# Shaping a minibinder against a helical face of an amidohydrolase

A protein surface that mixes oily and charged groups poses an awkward chemical problem. Covering nonpolar side chains is generally favorable, but polar groups covered along with them lose their water and may need new partners. This site, on an amidohydrolase from Planctomycetota (possibly a single domain of it), presented such a mixture, with methionines and aromatic rings lying among histidines and charged residues.

Target sequence: MLRMTPTELMHAVDTQLAHVWMVRAFVKHSDEAAEDEELAEVHRELYDYMLALGGPLKEGQADEYLKLARKKLRKLQQAAEQFARIQPEISQHTNFIMAVASLRTAVAEISRLLAGSE

Starting binder, 80 residues: MTLDEAVRKASVIFLGAQLGLIKNHDEGLKEFKEAGDFILKKYEDEPEKYDAGDFELFKRYWPKWVEIYIALAKEQEANQ

This is the structural model for those sequences.
């Protein structure tokens, strides 16, 4: 089994963040988020996670990127769990169910990637 | 069409692709890219109106969305 270099691992995590960003974009621009503070908190937490990693990503600082990604991982996991918990009260639409599943899958993969290297 | 509507359209197309719901891959990709072009133009034309962080994240992840969509479309064709 080949080990990923820090740079390869950074890019693997950031690829999963494309899915996290999709969920942020979907939720932020929904009518439901305009009316529900808990849902607004979810998309804000996703935003904060991704934005914090922008500096290290832009500078190609994989070790720094991964350190921040691990440090903030619990908040990202909590956001995914919160979204899943509140989703039935927010909307029964397939798009929300799919967004919850997409976020949980992406965060699970990020968690696996980050745990395997430290 | 507003920025909100365009983002929602693009996100729904992408979410549908993740669940294997692509019926016409060429039309879906065209529609997806058109929404993205509209979003980009909105951010570029009205930068003071929208959050700079959201524009940064859009620029960062939109190319990856296109790549992921294309990969999902290929995978779904291979499994049919």
């Amino acid at each position: 089994m080949l080990r990923m270099t820090p740079t390869e691992l950074m890019h693997a995590v950031d690829t999963q963040l494309a899915h996290v960003w999709m969920v942020r974009a979907f939720v932020k621009h929904s009518d439901e988020a305009a009316e529900d503070e808990e849902l607004a908190e979810v998309h804000r937490e996703l935003y904060d996670y991704m934005l914090a990693l922008g500096g290290p990503l832009k500078e190609g600082q994989a070790d720094e990127y991964l350190k921040l990604a691990r440090k903030k991982l619990r908040k990202l996991q909590q956001a995914a769990e919160q979204f899943a918990r509140i989703q039935p009260e927010i909307s029964q639409h397939t798009n929300f169910i799919m967004a919850v599943a997409s976020l949980r899958t992406a965060v699970a993969e990020i968690s696996r990637l980050l745990a395997g290297s430290e | 069409m507003t920025l909100d509507e365009a983002v929602r359209k693009a996100s729904v197309i992408f979410l549908g692709a993740q669940l294997g719901l692509i019926k016409n891959h060429d039309e879906g990709l065209k529609e997806f890219k058109e929404a993205g072009d509209f979003i980009l133009k909105k951010y570029e034309d009205e930068p003071e109106k929208y959050d700079a962080g959201d524009f940064e994240l859009f620029k960062r992840y939109w190319p990856k969305w296109v790549e992921i969509y294309i990969a999902l479309a290929k995978e779904q064709e291979a499994n049919q």

All structures and outcomes here reflect a computational view of the interface, and none was measured at the bench. Each variant was built from, and compared with, the incumbent, meaning the best design up to that point.

## Asp54Tyr

Binder Asp54, in helix 3, formed salt bridges with target Arg24 and Lys28 and rested against Tyr47. Replacing it with tyrosine was predicted to destabilize the complex severely, and the change was dropped. The tyrosine reached target Trp21, Arg24 and Lys28 and hydrogen-bonded to His29, but both salt bridges disappeared. A wider reach apparently could not repay the loss of a negative charge beside two cations.

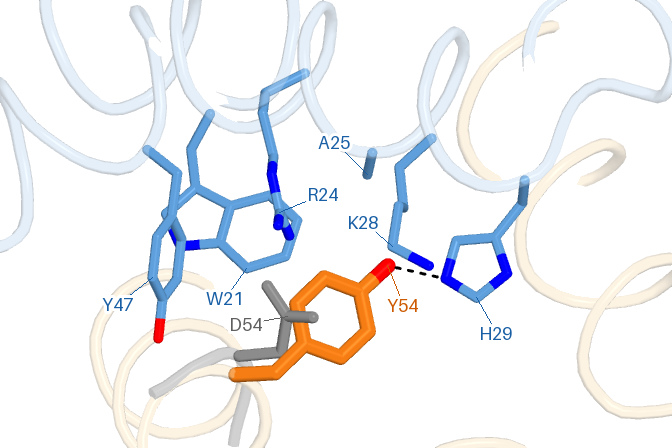
Asp54Tyr near target Trp21, Arg24, Lys28 and His29, with the old side chain gray, the new one orange and target residues blue. Only one of the repeated predictions is pictured each time, with dashes for its possible hydrogen bonds; some don't hold up in repeat predictions, and the text doesn't count them.

## Asp4Tyr and Asp51Phe

Two binder aspartates became aromatic: Asp4 in helix 1, which hydrogen-bonded to target His29, and Asp51 in a loop, which hydrogen-bonded to target Tyr47. The pair was predicted to destabilize the complex and was set aside. Tyr4 leaned on target His29 and Phe51 on target Lys28. Losing the hydrogen bonds probably hurt, although neither change was tested alone.

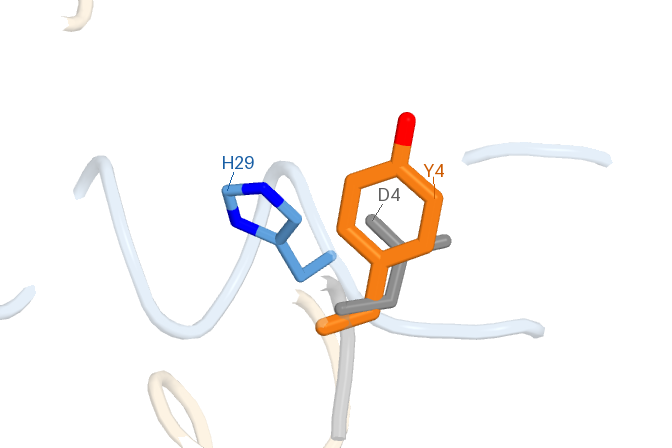
Asp4Tyr beside target His29.

## Arg8Thr and Leu15Lys

In binder helix 1, Arg8 only grazed target His29 and Asp31, whereas Leu15 nestled among target Met22, Phe26, Met98 and Ala99. Threonine and lysine at these positions left predicted stability about level, so the incumbent stayed. Thr8 found no steady partner, and Lys15 lay against target Asn95. The contacts did not explain why leaving the nonpolar patch cost so little.

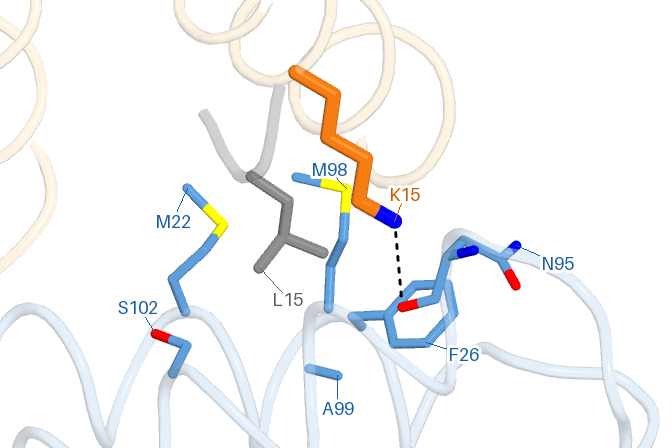
Leu15Lys among target Met22, Phe26, Asn95 and Met98.

## Leu15Met and Asp51Val

Methionine replaced binder Leu15 on that same patch, and valine replaced Asp51, the partner of target Tyr47. Together they were predicted to destabilize the complex, and neither was kept. Met15 preserved the leucine's contacts, while Val51 scarcely reached the tyrosine. The missing hydrogen bond was the likelier cause, consistent with the Asp51Phe variant.

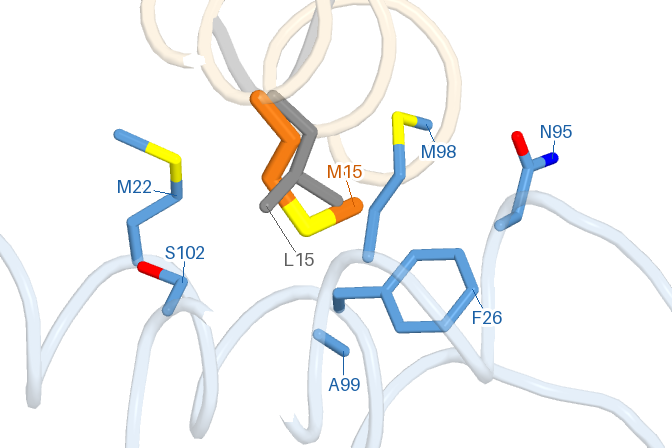
Leu15Met with target Met22, Phe26, Met98 and Ala99.

## Val12Tyr and Gln18Arg

This variant enlarged two residues of binder helix 1: Val12, at the fringe of target Phe26 and Asn95, and Gln18, which hydrogen-bonded to target His19 and Ser102. Predicted stability hardly moved, and the incumbent remained. Tyr12 settled against Phe26, while Arg18 kept only the bond to Ser102. A gain and a loss may have cancelled.

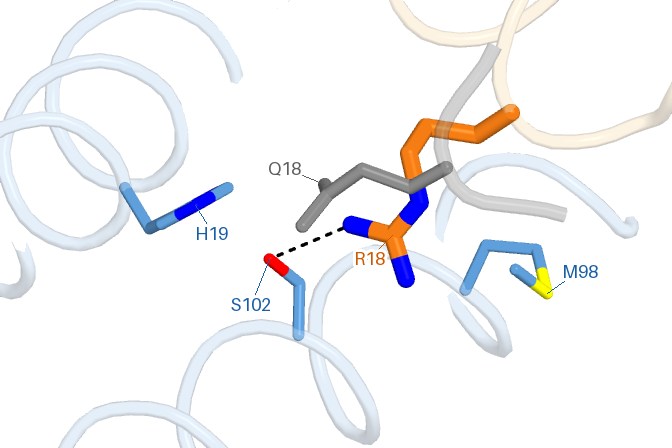
Gln18Arg near target His19, Met98 and Ser102.

## Arg8Tyr and Asp54Leu

Binder Arg8, with its glancing contacts, became tyrosine, and Asp54, paired with target Arg24 and Lys28, became leucine. The combination was predicted to destabilize the complex and was discarded. Tyr8 covered target Phe26, His29 and Ser30, but Leu54 retained only the contact with target Tyr47. The lost salt bridges seemed to outweigh any added packing.

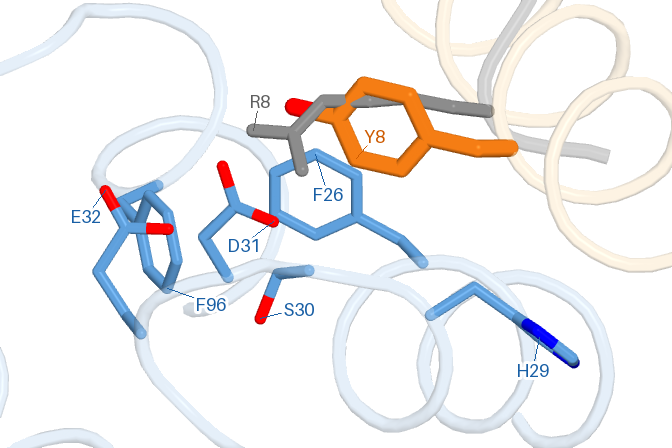
Arg8Tyr beside target Phe26, His29 and Ser30.

## Arg8Ile and Phe14Ile

Isoleucine replaced both the binder's loosely engaged Arg8 and its helix 1 companion Phe14, which lay against target His19 and Met22. This variant was predicted to stabilize the complex and became the incumbent. Ile8 met target Phe26, His29 and Ser30, Ile14 kept Met22, and binder Trp62 now reached target Trp21. Nonpolar coverage at position 8 or reduced bulk at 14 could have improved the fit; this variant did not separate the two.

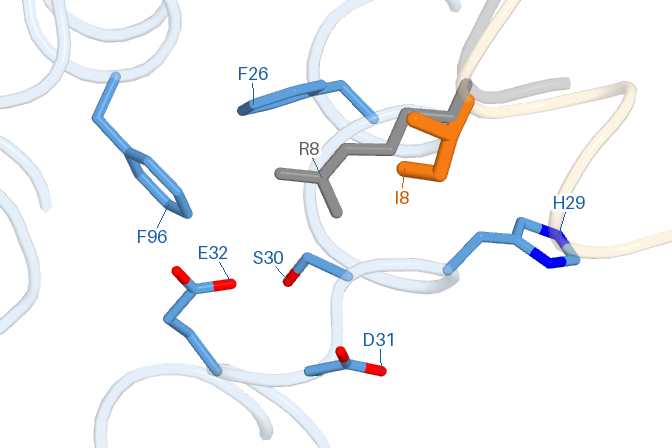
Arg8Ile beside target Phe26, His29 and Ser30.

## Leu57Tyr and Lys64Arg

In helix 3, binder Leu57 sat among target Trp21, Tyr47, Met50 and Leu51, and binder Lys64 paired with target Asp14 and touched Ala18. Substituting tyrosine and arginine made no clear predicted difference, and neither was carried forward. Tyr57 added hydrogen bonds to the target backbone at Met50 and Leu51, but binder Arg60 lost its own bond to Met50. With Arg64 preserving the salt bridge, this looked like an even exchange.

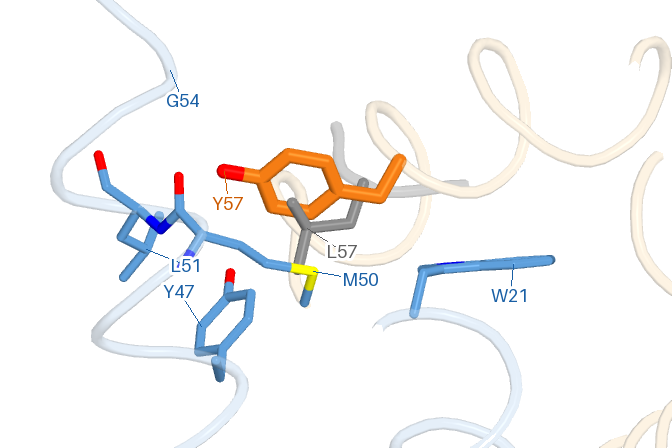
Leu57Tyr among target Trp21, Tyr47, Met50 and Leu51.

## Tyr61Gln

Binder Tyr61, in helix 3, hydrogen-bonded to target Asp14 and spread across Leu17, Ala18, Trp21 and Met50. Glutamine in its place was predicted to destabilize the complex, so tyrosine stayed. Gln61 touched only target Ala18 and Trp21. Tyrosine probably suited this spot because its ring covered nonpolar surface while its hydroxyl served the neighboring acid.

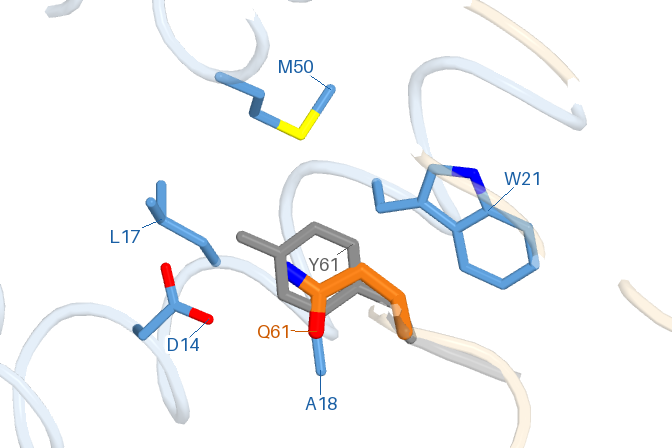
Tyr61Gln with target Asp14, Leu17, Ala18, Trp21 and Met50.

## Asp4His and Glu56Asp

Histidine replaced binder Asp4, the hydrogen-bond partner of target His29, and aspartate shortened Glu56, a helix 3 residue that skimmed target Leu51. The complex was predicted to be about as stable as before, leaving the incumbent in place. His4 hydrogen-bonded to both the side chain and backbone of His29, plausibly filling the aspartate's role. Asp56 made no lasting target contact.

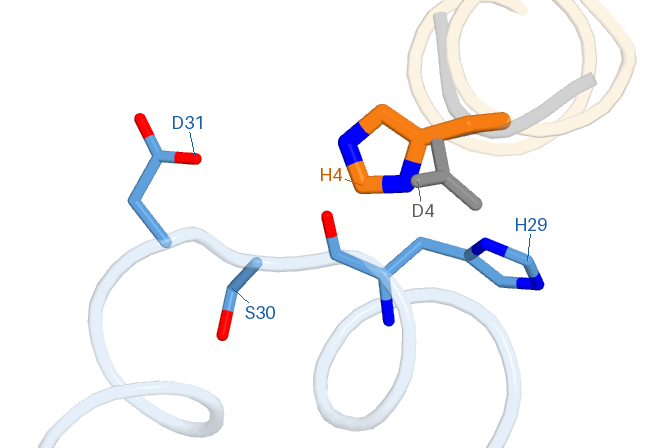
Asp4His near target His29, Ser30 and Asp31.

## Gln18Phe and Asp54Tyr

Aromatic rings replaced binder Gln18, then hydrogen-bonded to target His19, and binder Asp54, the counterion to target Arg24 and Lys28. The changes were predicted to destabilize the complex greatly, and both were dropped. Phe18 rested on target Ser102 without a hydrogen bond, while Tyr54 again traded the salt bridges for contacts around target Trp21 and His29. Since Asp54Tyr had been very costly alone, it may have accounted for most of the damage.

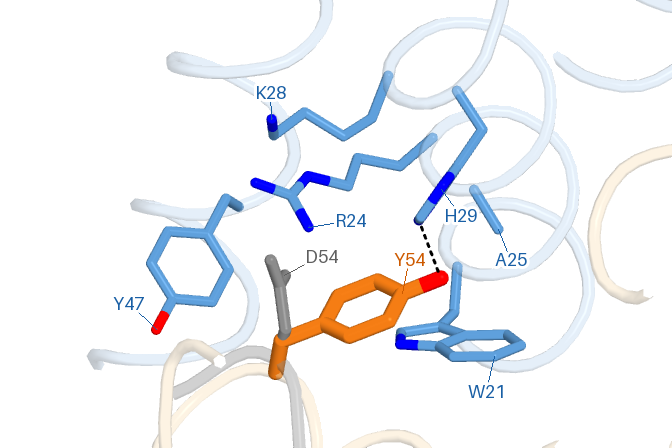
Asp54Tyr among target Trp21, Arg24, Lys28, His29 and Tyr47.

## Asp54His and Trp62Lys

In binder helix 3, histidine took the place of the salt-bridging Asp54, and lysine that of Trp62, which leaned on target Trp21. A large predicted destabilization followed, and the incumbent stood. His54 managed a hydrogen bond to target Arg24, and Lys62 had no consistent partner. A neutral hydrogen bond was probably a poor substitute for the ion pairs, though losing the tryptophan could also have contributed.

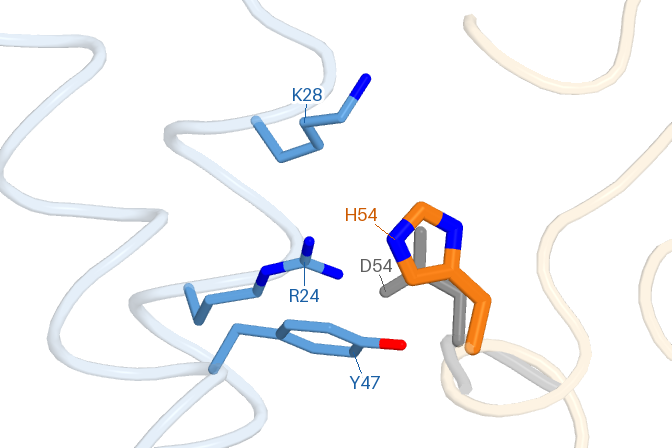
Asp54His beside target Arg24, Lys28 and Tyr47.

## Glu56Lys

This change reversed the charge of binder Glu56, at the margin of target Leu51. It was essentially neutral in the prediction and was not adopted. Lysine remained just as peripheral, suggesting that charge mattered little where the side chain had no close partner.

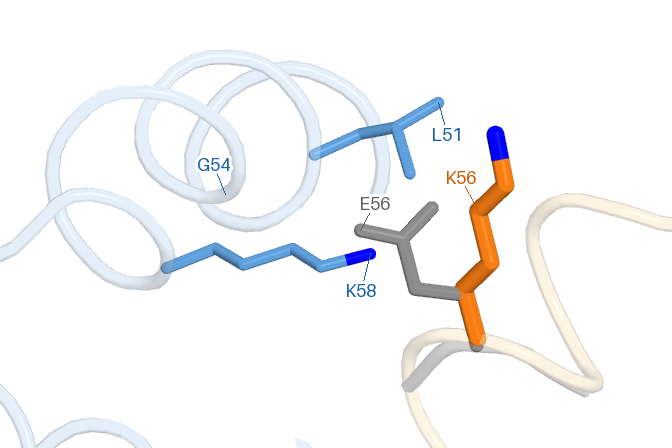
Glu56Lys near target Leu51, Gly54 and Lys58.

## Ile8Thr and Arg60Ile

Binder Ile8, lying on target Phe26, His29 and Ser30, became threonine. Binder Arg60 in helix 3, which hydrogen-bonded to the backbone of target Met50 and touched target Leu57, became isoleucine. Predicted stability was little changed, and neither was kept. Thr8 only brushed His29, and Ile60 held on to target Leu57 without the hydrogen bond. This tolerance hinted that the earlier gain had not depended mainly on packing by Ile8, unless Ile60 masked a loss.

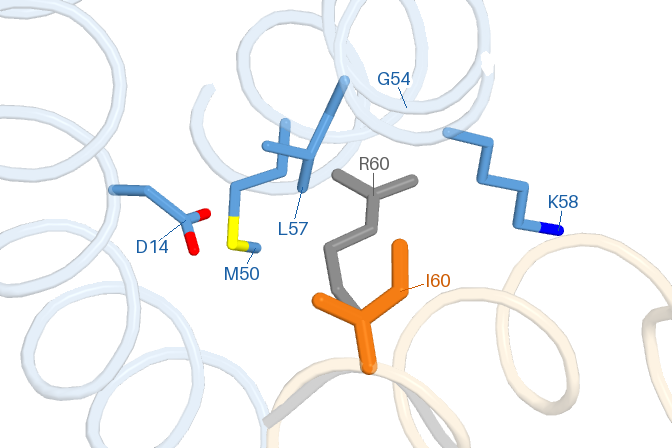
Arg60Ile near target Asp14, Met50 and Leu57.

## Leu15Phe

In the incumbent, binder Leu15 touched target Phe26, Asn95 and Met98. Phenylalanine there was predicted to stabilize the complex, giving a new incumbent. The ring kept those contacts and extended to target Ala99. As the only change, it earned the credit, most likely by filling this largely nonpolar patch more completely.

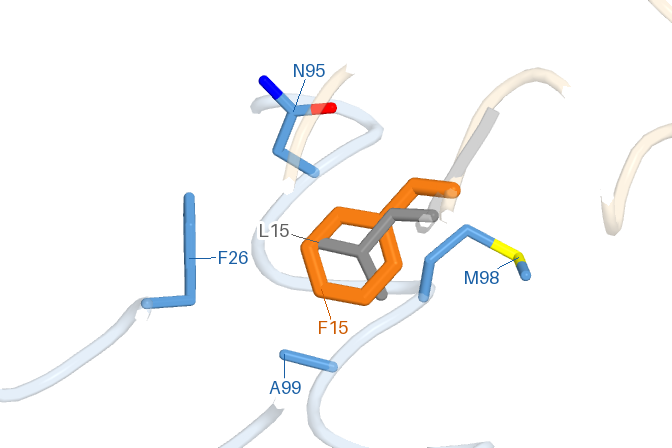
Leu15Phe among target Phe26, Asn95, Met98 and Ala99.

## Leu19Phe and Trp65Val

Binder Leu19 in helix 1, resting on target Met98, grew to phenylalanine. Binder Trp65 in helix 3, which covered target Ala18, His19, Trp21 and Met22 and hydrogen-bonded to the Ala18 backbone, shrank to valine. Predicted to stabilize the complex, both changes were carried forward. Phe19 added target Ala101, Val65 kept Ala18 and Trp21, and binder Phe15 now reached target Met22 and Val23. Removing the bulky indole may have let helix 1 settle closer, but neither change was isolated.

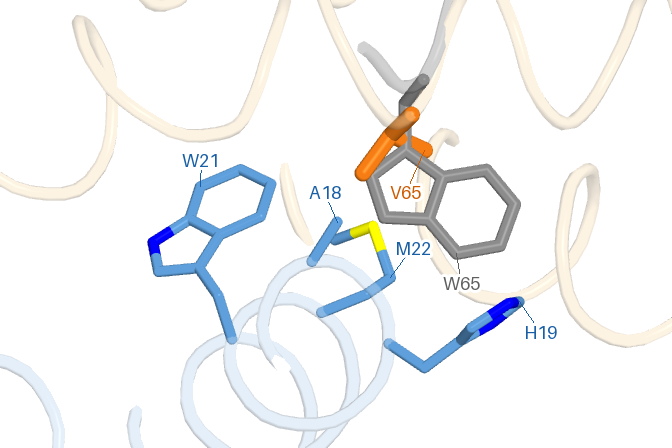
Trp65Val with target Ala18, His19, Trp21 and Met22.

## Gly53Ser

Binder Gly53, in helix 3, made only faint contact with target Tyr47 and Leu51. Serine was predicted neither to stabilize nor to destabilize the complex appreciably, so glycine stayed. Ser53 pressed against both residues, while binder Asp51 lost its packing against Tyr47 and binder Leu57 left target Trp21. Contact seemed merely to have been redistributed.

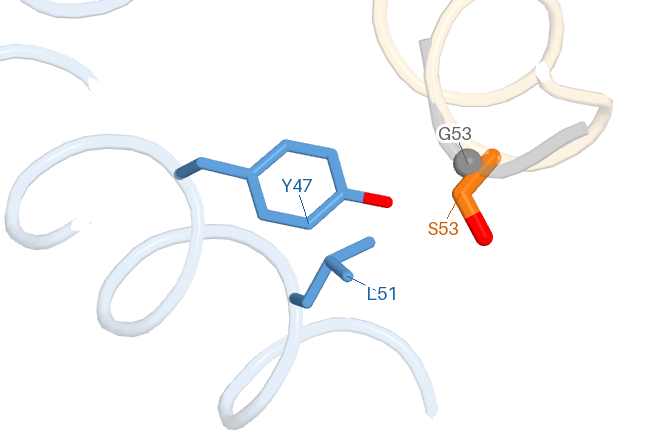
Gly53Ser beside target Tyr47 and Leu51.

## Phe19Tyr and Asp54Glu

This variant added a hydroxyl to binder Phe19, on target Met98 and Ala101, and lengthened binder Asp54, beside target Arg24 and Lys28. The prediction came out about even, and the incumbent was retained. Tyr19 gained a hydrogen bond to the backbone of target Ser102, while Glu54 bridged to Arg24 alone. Keeping the negative charge probably explained why this variant fared better than the others at position 54.

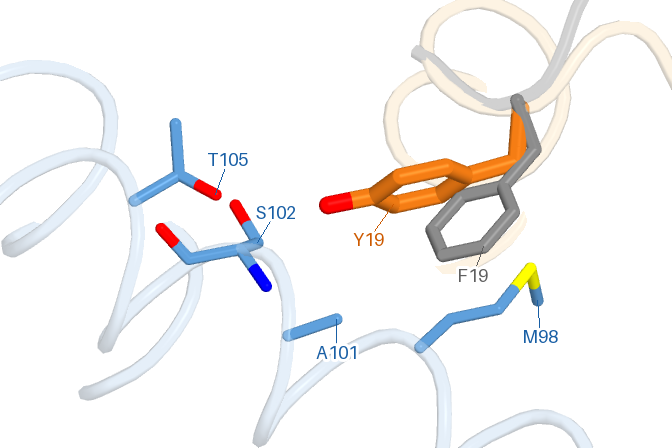
Phe19Tyr near target Met98, Ala101 and Ser102.

## Gln18Ile and Lys64Gln

Isoleucine replaced binder Gln18, hydrogen-bonded to target His19 and Ser102, and glutamine replaced binder Lys64, the salt-bridge partner of target Asp14. Predicted stability stayed much the same, and the changes were not adopted. Ile18 hardly reached the target, and Gln64 lay against target Ala18. The lost polar interactions may have been worth little more than contact with water, though the contacts alone did not explain the result.

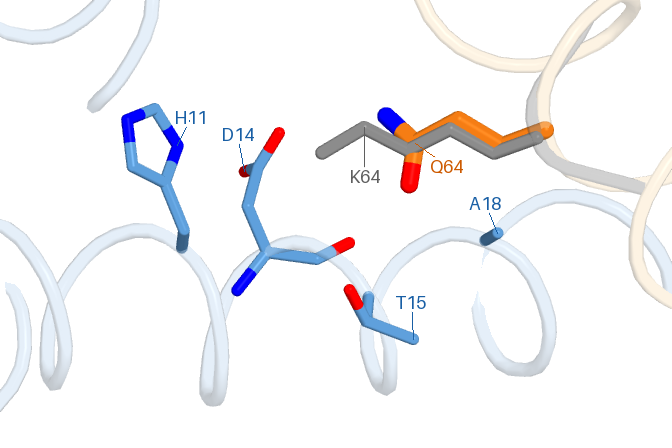
Lys64Gln near target His11, Asp14, Thr15 and Ala18.

## What this target wants from a binder

The best design carried Arg8Ile, Phe14Ile, Leu15Phe, Leu19Phe and Trp65Val. Together these were predicted to stabilize the complex greatly relative to the start, and the interface was modelled with confidence.

Final binder: MTLDEAVIKASVIIFGAQFGLIKNHDEGLKEFKEAGDFILKKYEDEPEKYDAGDFELFKRYWPKVVEIYIALAKEQEANQ

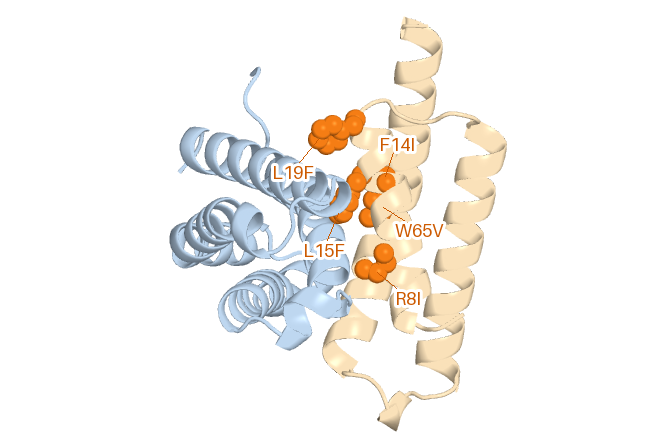
The whole final complex, with the target pale blue, the binder pale orange and side chains that differ from the start as orange spheres.

Along binder helix 1, the predictions favored nonpolar coverage of target Met22, Phe26, Met98 and Ala99. Phenylalanine at 15 had the clearest support. Isoleucines at 8 and 14 were favored as a pair, as were phenylalanine at 19 and the small valine at 65 in helix 3.

Elsewhere, the predictions favored a few specific polar partners: an acid at binder position 54 facing target Arg24 and Lys28, tyrosine at 61 spanning target Asp14 and Trp21, and probably a hydrogen-bonding residue at 51 for target Tyr47. Binder positions 53, 56, 60 and 64 tolerated the changes tried. The things to avoid were giving up the tyrosine at 61, probably a nonpolar residue at 51 and, above all, an uncharged side chain at 54, however much surface it covered.